# Minibinder design against a cyclic nucleotide-binding domain-containing protein

The target was a cyclic nucleotide-binding domain-containing protein from Alphaproteobacteria.

Target sequence: MPIDKLVAPLLRAPLFAGLKPLQIIEIARQAERHRFRPGEIITRAGEPAHGAFLVAAGMADRLAEPGTSDMPDVVQPGSLIGELAMLVEHRYGSTVIARERVLCLKILRSTLLAQMQDDISLAHHFHRHIAERLSQVASELRRIDDALAACGAPLSPPGIEAPATEPAQPA

Starting binder, the first template: MKIIKILIELLLILNKIENVLKKVRKRIEFIEKNGGNSKKDIKELAKFVKENLSSETKSKFYKYFKEFKKFE

Co-folded model of the target and the binder:
Amino acid sequence: MPIDKLVAPLLRAPLFAGLKPLQIIEIARQAERHRFRPGEIITRAGEPAHGAFLVAAGMADRLAEPGTSDMPDVVQPGSLIGELAMLVEHRYGSTVIARERVLCLKILRSTLLAQMQDDISLAHHFHRHIAERLSQVASELRRIDDALAACGAPLSPPGIEAPATEPAQPA
Amino acid sequence: MKIIKILIELLLILNKIENVLKKVRKRIEFIEKNGGNSKKDIKELAKFVKENLSSETKSKFYKYFKEFKKFE
Repeated sequence: MPIDKLVAPLLRAPLFAGLKPLQIIEIARQAERHRFRPGEIITRAGEPAHGAFLVAAGMADRLAEPGTSDMPDVVQPGSLIGELAMLVEHRYGSTVIARERVLCLKILRSTLLAQMQDDISLAHHFHRHIAERLSQVASELRRIDDALAACGAPLSPPGIEAPATEPAQPA
Repeated sequence: MKIIKILIELLLILNKIENVLKKVRKRIEFIEKNGGNSKKDIKELAKFVKENLSSETKSKFYKYFKEFKKFE
């Protein structure tokens, strides 16, 4: 698949949305192309992760984790499997199996980290994305605390005060 | 290089919290689907939240968030 046809799948991933065209092209150029037949395993829970898989085409199924009540998820084009593995060493948290013929771009952690060292604007892009996720997480934590308190099951006071009215984290 | 190191530490904590939040949302959806806000369901949800979003976990999250914002 030509590199220009890989740009649109990459941009559908929220992490990469808004990257400059040259940054997307470089990520696509260095990504490994992986094809999976129906029933083939894309990631196996517990295996060492060296990168994330971006689904460029086809559908996959994310199996429920053993010992949890989680339901399986459908993994669609634009989805990142193992997003954390692009930036940190860890193990895949779930088994993902191709439902049909699937094309993935495997984005290696070593390659992406090198790209961020060579292109600081890419690092700033991921910094902004993470900052947005942090704000969303902080808001959700507060909503959960408030909802449980309203239902008569308040949680213990937090160890540090979450921002109640503004993002006034100690900064 | 420093911004990358802080990003990595923060992503580890963020991933842990987001996974817990995803499970919390699914449990809330399950409770709502079964027409229930029974006292038992709410207690079990609160226990899960307390065990997985402890004050220690939240404190660590905000510590790295503070360090992360210093590079802005």

All structures and binding effects described here were computed, not measured.

## The helical face and its margins

The first variant changed binder L to I at position 7 and K to Y at position 50, with no expected change in affinity. I7 kept the leucine's contact with target I130 and added target H127, while Y50, like the lysine, only grazed target L155. Gains near the binder's N-terminus came with losses elsewhere, and the template stayed.

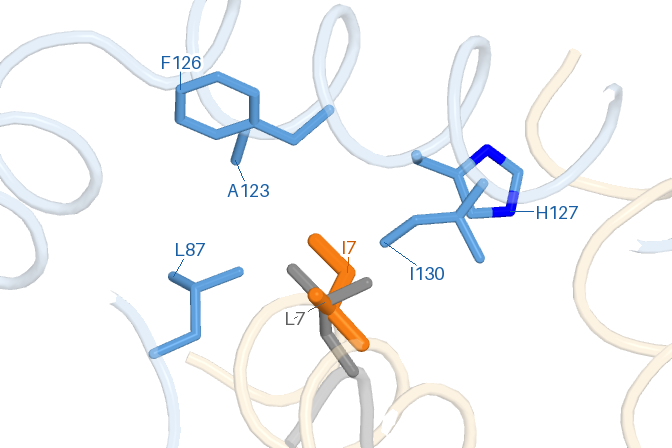
L to I at position 7 near target H127 and I130, with the old side chain gray, the new one orange and target residues blue. Only one of the repeated predictions is pictured each time, with dashes for its possible hydrogen bonds; the description keeps to bonds found in a majority of the models.

I to V at position 4, with Y to L at position 62, performed about like the template in silico and was not kept. Neither residue at position 4 held a steady contact. The pose shifted, and L62 merely brushed target A138 and R142, whereas the tyrosine had rested on target A162 and P163. That aromatic contact seemed dispensable.

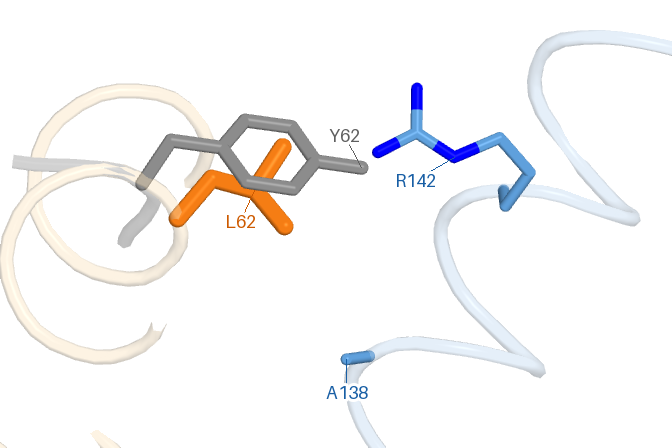
Y to L at position 62 near target A138 and R142, with the old binder laid onto the new pose.

A to I at position 46 and V to I at position 49 were computed to be neutral, so the template stood. In helix 2, I46 met target L148 as the alanine had, and I49 kept target I144 but lost target L155. The added bulk found no new partners.

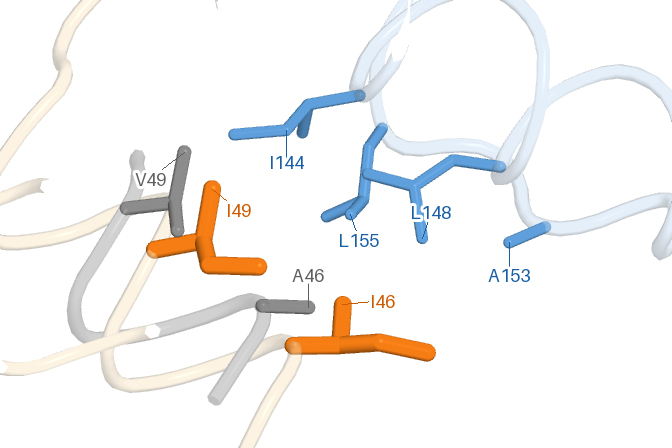
A to I at position 46 and V to I at position 49, near target I144, L148 and L155.

With I to L at position 3 and L to E at position 12, the modelled interface held level, and neither edit was retained. Position 3 lost a faint touch on target H127. E12 gave up the leucine's packing against target V88 and lay loosely by target E89 and H90, suggesting that this margin could tolerate a charge.

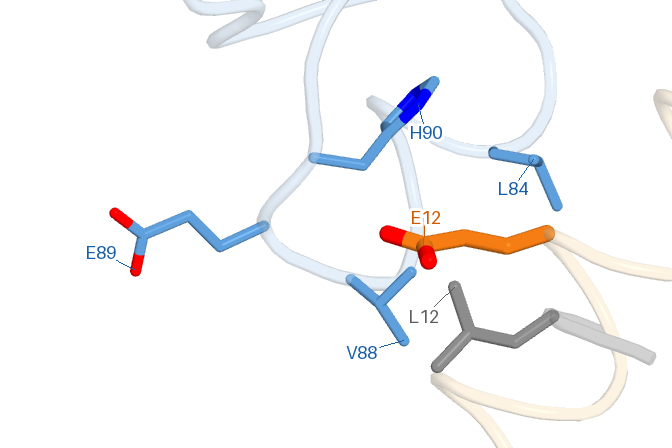
L to E at position 12 near target V88, E89 and H90.

## Along the target helix from H127 to R143

A variant carrying K to M at position 16 and F to Y at position 68 outperformed the template in silico and replaced it. Position 16 had no steady target contact before or after. In helix 3, F68 had lain against target H127, A131 and L134, whereas Y68 made a backbone hydrogen bond with H127. Binder M1 and I3 also settled onto target I120. Tyrosine may suit a site that mixes polar and nonpolar groups, although its effect was not separated from that of M16.

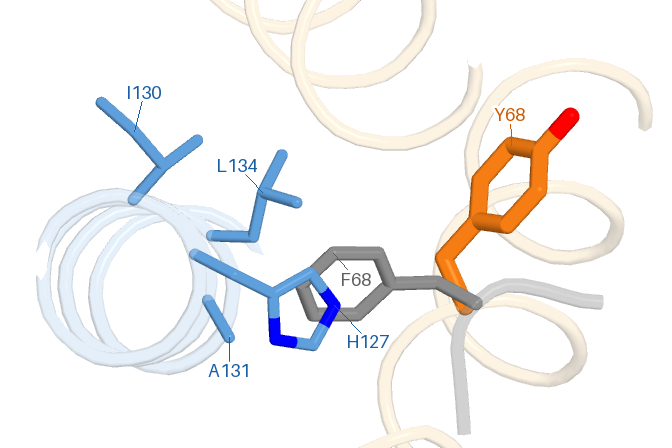
F to Y at position 68 near target H127, A131 and L134.

I to E at position 28 and E to N at position 72 were expected to enhance affinity, and both entered the template. The isoleucine had made no steady target contact, but E28 formed a salt bridge with target R143, despite the like charge of target E140 nearby. N72 lost the glutamate's faint touch on target H127. The new ion pair was a plausible source of the gain.

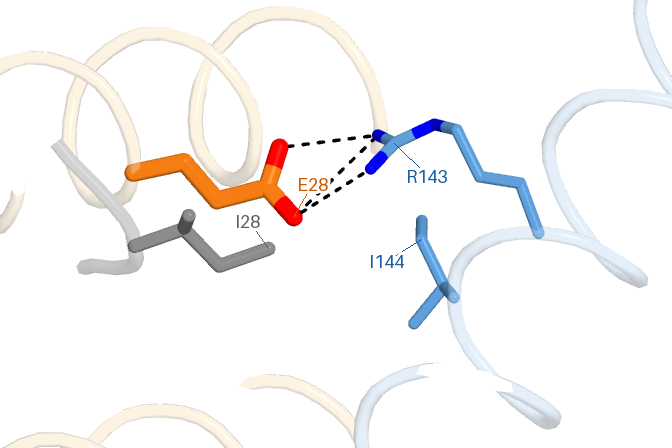
I to E at position 28 near target R143 and I144.

## Side chains facing target L134

A to V at position 46, together with F to V at position 61, was computed to be unfavorable and was dropped. Position 46 moved from target L148 to A153. F61 had spanned target L134, V137, A138 and L141, but V61 reached only A138 and L141. The smaller side chain probably left this hydrophobic stretch less well covered.

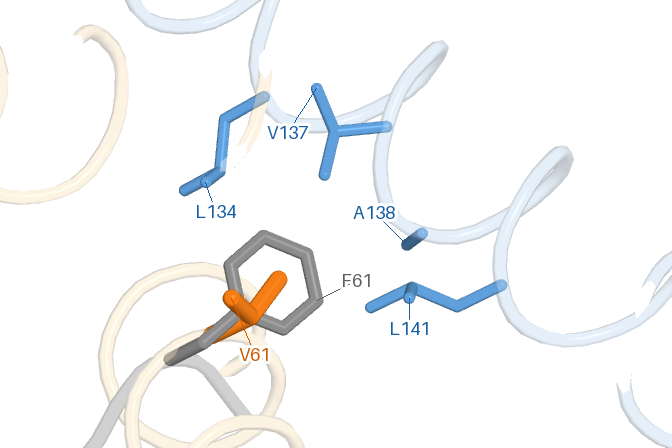
F to V at position 61 near target L134, V137, A138 and L141.

The modelled interface deteriorated sharply with L to F at position 10 and E to D at position 18, leaving the template in place. F10 retained target I130 and L134 but lost A131. D18 kept the salt bridge to target R133 but no longer lay against V137. A rigid ring and a shorter acid may each have fitted less well, though these modest contact changes did not explain so large a drop.

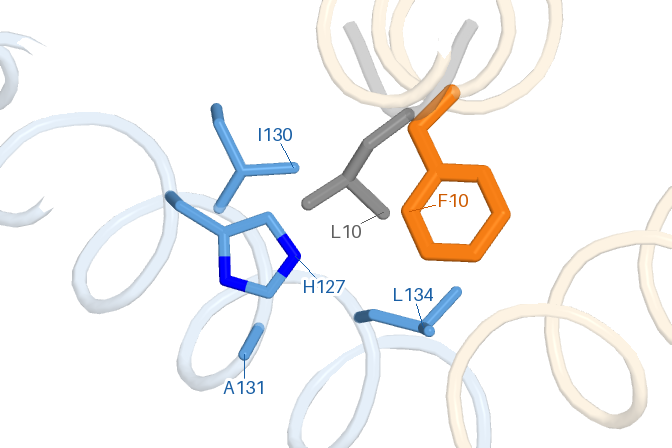
L to F at position 10 near target I130, A131 and L134.

## Helices 1 and 3 and the patch around target I120

I to A at position 4 and L to I at position 12 were expected to reduce affinity and were discarded. In this template I4 touched target M116, a contact that alanine lost. I12 kept target L84 but let go of V88. The pose shifted, and binder M1 and I3 came away from target I120, so the cost may have extended beyond the edited sites.

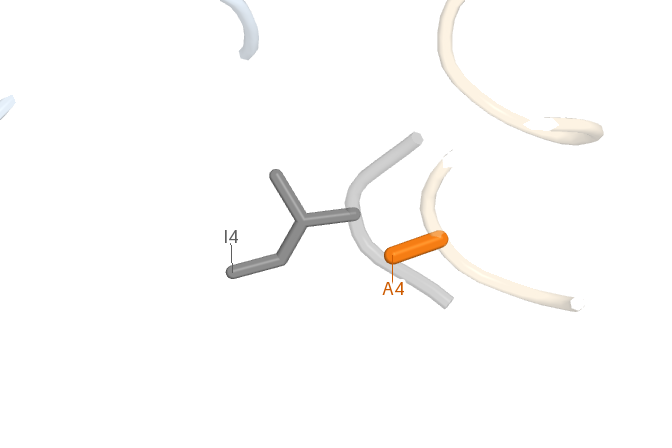
I to A at position 4, with the old binder laid onto the new pose and no target residue close enough to draw.

Pairing I to L at position 6 with F to M at position 65 underperformed in silico, and the template remained. I6 had only skimmed target H127, and L6 made no steady contact. F65 had covered target L134, S135 and A138, of which methionine missed S135. The pose moved and the N-terminal contacts with target I120 were lost. A flexible chain may have supported the pose less well than a flat ring.

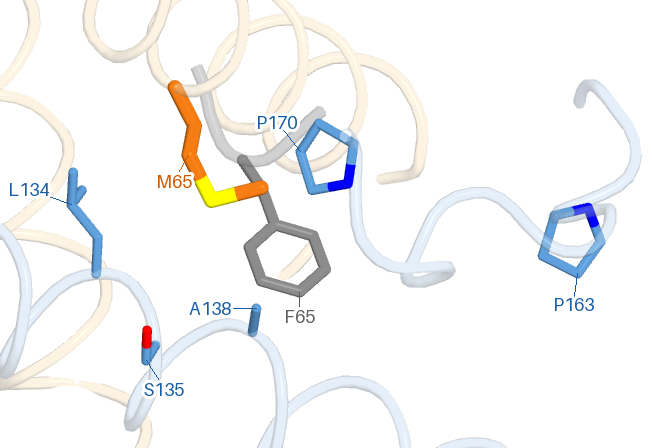
F to M at position 65 near target L134, S135 and A138.

I to Y at position 4 and Y to M at position 68 were expected to hurt and were not adopted. Y4 lost the contact with target M116. Y68, which in this template rested on target A131 and L134, gave way to a methionine touching only target H127. The binder shifted off target I120, and a new hydrogen bond from binder N72 to target H127 apparently did not compensate.

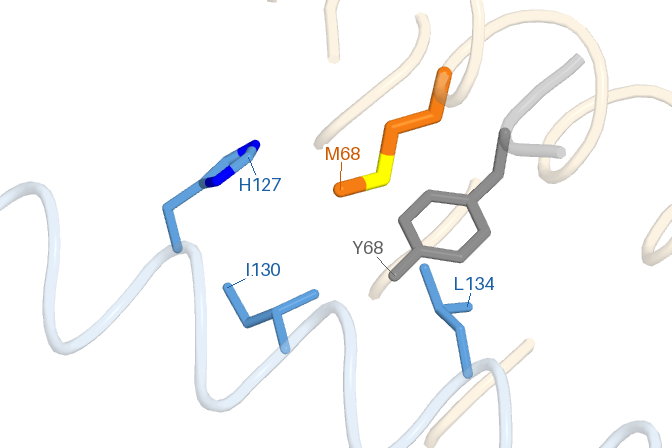
Y to M at position 68 near target H127, I130 and L134, with the old binder laid onto the new pose.

Combining A to I at position 46 with F to M at position 65 was computed to be unfavorable, so the template was unchanged. Position 46 still met target L148, but M65 retained only target L134, and the shifted pose lacked the contacts with target I120. Both variants containing M65 had fallen behind, which pointed toward a preference for phenylalanine without isolating it.

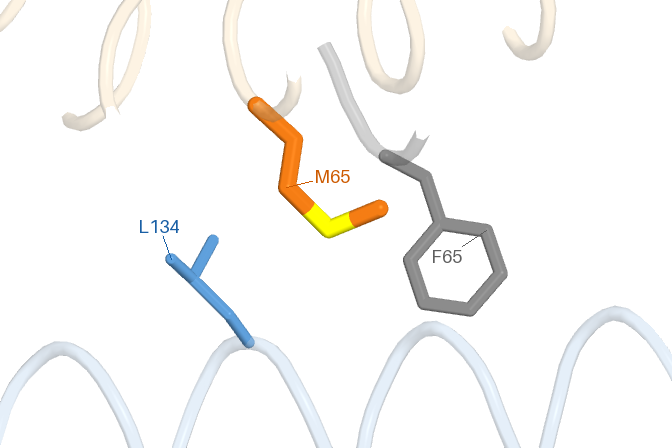
F to M at position 65 near target L134, with the old binder laid onto the new pose.

A variant with L to H at position 7 and K to R at position 23 underperformed in silico and was set aside. L7 had nestled among target L87, F126, H127 and I130, whereas H7 barely reached target V88 and H127. R23 exchanged the lysine's salt bridge to target E65 for contact with target M71, and the pose shifted. Since isoleucine had been tolerated at position 7, this largely nonpolar pocket probably preferred an aliphatic side chain.

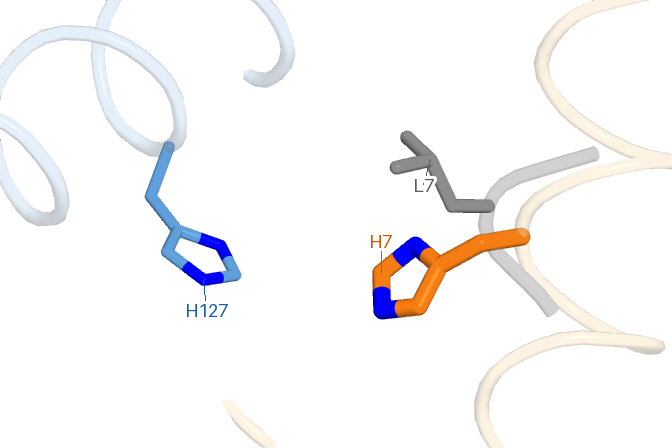
L to H at position 7 near target H127, with the old binder laid onto the new pose.

## The rim of the interface

L to F at position 12 and K to V at position 50 were expected to reduce affinity greatly and were rejected. F12 kept target V88 but lost L84, and V50 lost the lysine's packing on target L155. Earlier substitutions at both positions had been tolerated in the starting binder, so the contacts alone did not account for the size of this loss.

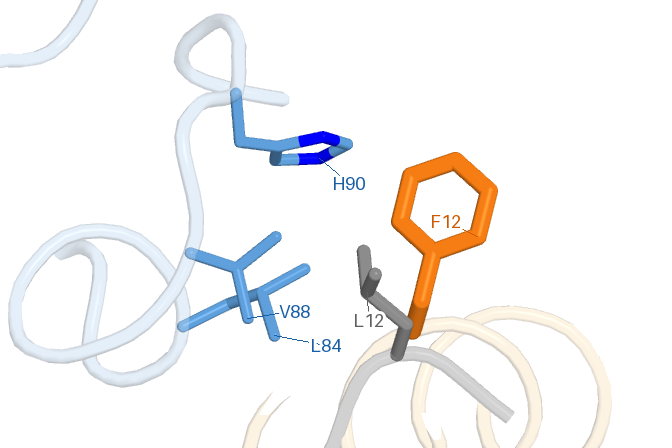
L to F at position 12 near target L84, V88 and H90.

With K to R at position 50 and F to M at position 71, the modelled interface improved, and this variant became the template. R50 replaced packing on target L155 with a hydrogen bond to the backbone of target P154. Binder position 71 made no steady target contact in either form. Arginine's long reach and hydrogen-bond donors probably suited an exposed loop carbonyl, although the other edit may have contributed.

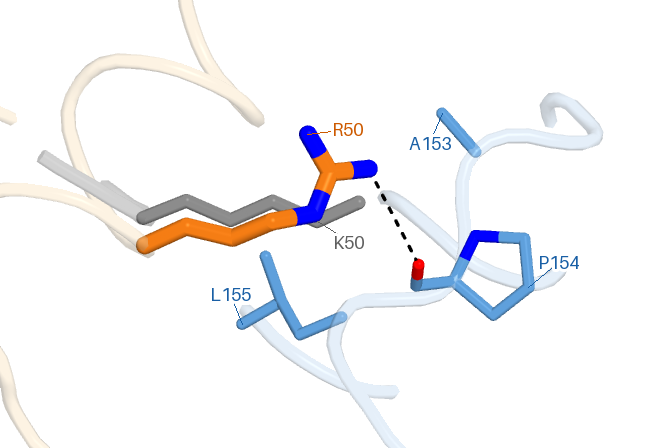
K to R at position 50 near target A153, P154 and L155.

M to P at position 1 and K to P at position 26 were expected to hurt, and neither was carried forward. P1 kept target I120 but lost Q117. P26 gave up the lysine's contact with target D70 and its salt bridge to target D73. Proline also lacks the amide hydrogen that a helix needs, so it may have distorted helix 1.

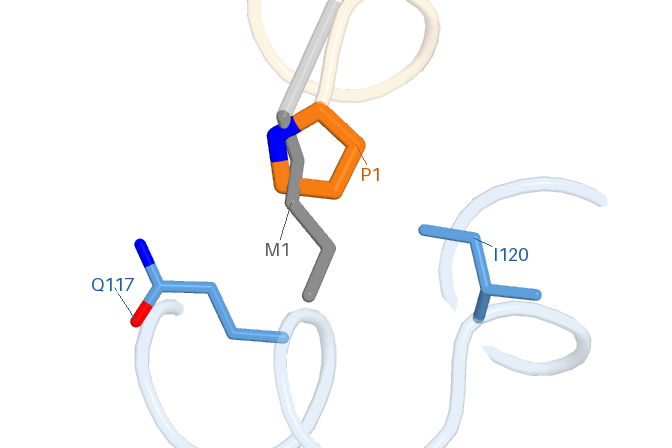
M to P at position 1 near target Q117 and I120.

A to I at position 46 with Y to F at position 68 was computed to be strongly unfavorable, and the template was retained. I46 still met target L148. F68 added target H127 and I130 to the tyrosine's contacts with A131 and L134, yet the pose shifted and binder M1 and I3 left target I120. Broader local packing thus did not ensure a better overall fit. The result agreed with a preference for tyrosine, though I46 could have shared the blame.

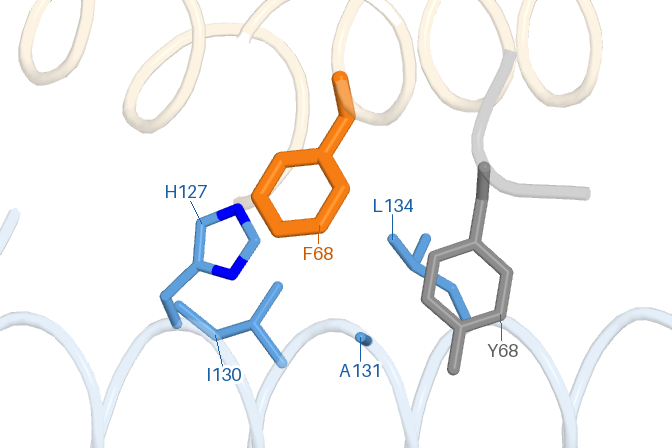
Y to F at position 68 near target H127, I130, A131 and L134, with the old binder laid onto the new pose.

## The assembled interface

The best design carried M16, E28, R50, Y68, M71 and N72. It far outperformed the starting binder in silico, and its interface was predicted with confidence.

Final sequence: MKIIKILIELLLILNMIENVLKKVRKREEFIEKNGGNSKKDIKELAKFVRENLSSETKSKFYKYFKEYKKMN

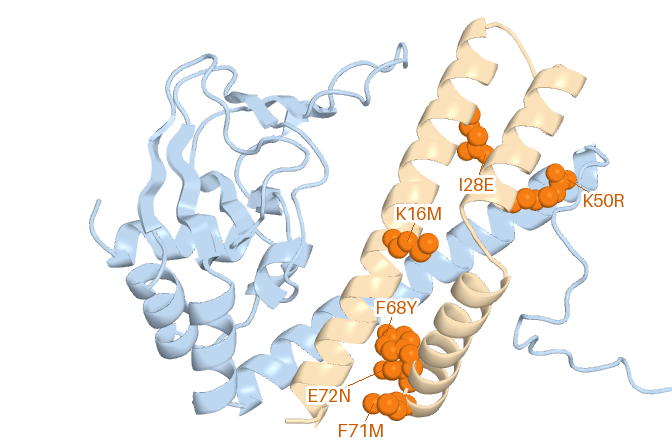
The whole final complex, with the target pale blue, the binder pale orange and side chains that differ from the start as orange spheres.

The predictions favored a hydrophobic core built from two binder helices. Helix 1 placed aliphatic L7, L10, L11 and L14 against target L87, I130 and L134, with binder L12 beside target L84 and V88. Helix 3 supplied aromatic F61, F65 and Y68 along target A131 to L141. Nonpolar binder M1, I3 and I4 covered target M116 to H124, and many variants that fell behind had lost their hold on target I120.

Around this core, the predictions favored long charged side chains. Binder E18 and E28 paired with target R133 and R143, binder K22, K23 and K26 with target E65 and D73, and binder R25 with target E140. Binder R50 reached the backbone of target P154.

Because edits came in pairs, the cautions are inferences. The predictions argued against replacing the aromatics at binder positions 61, 65 and 68, removing the hydroxyl at 68, placing rings at 7, 10 or 12, shortening E18, or putting proline inside helix 1. Extra bulk at position 46 brought no computed benefit.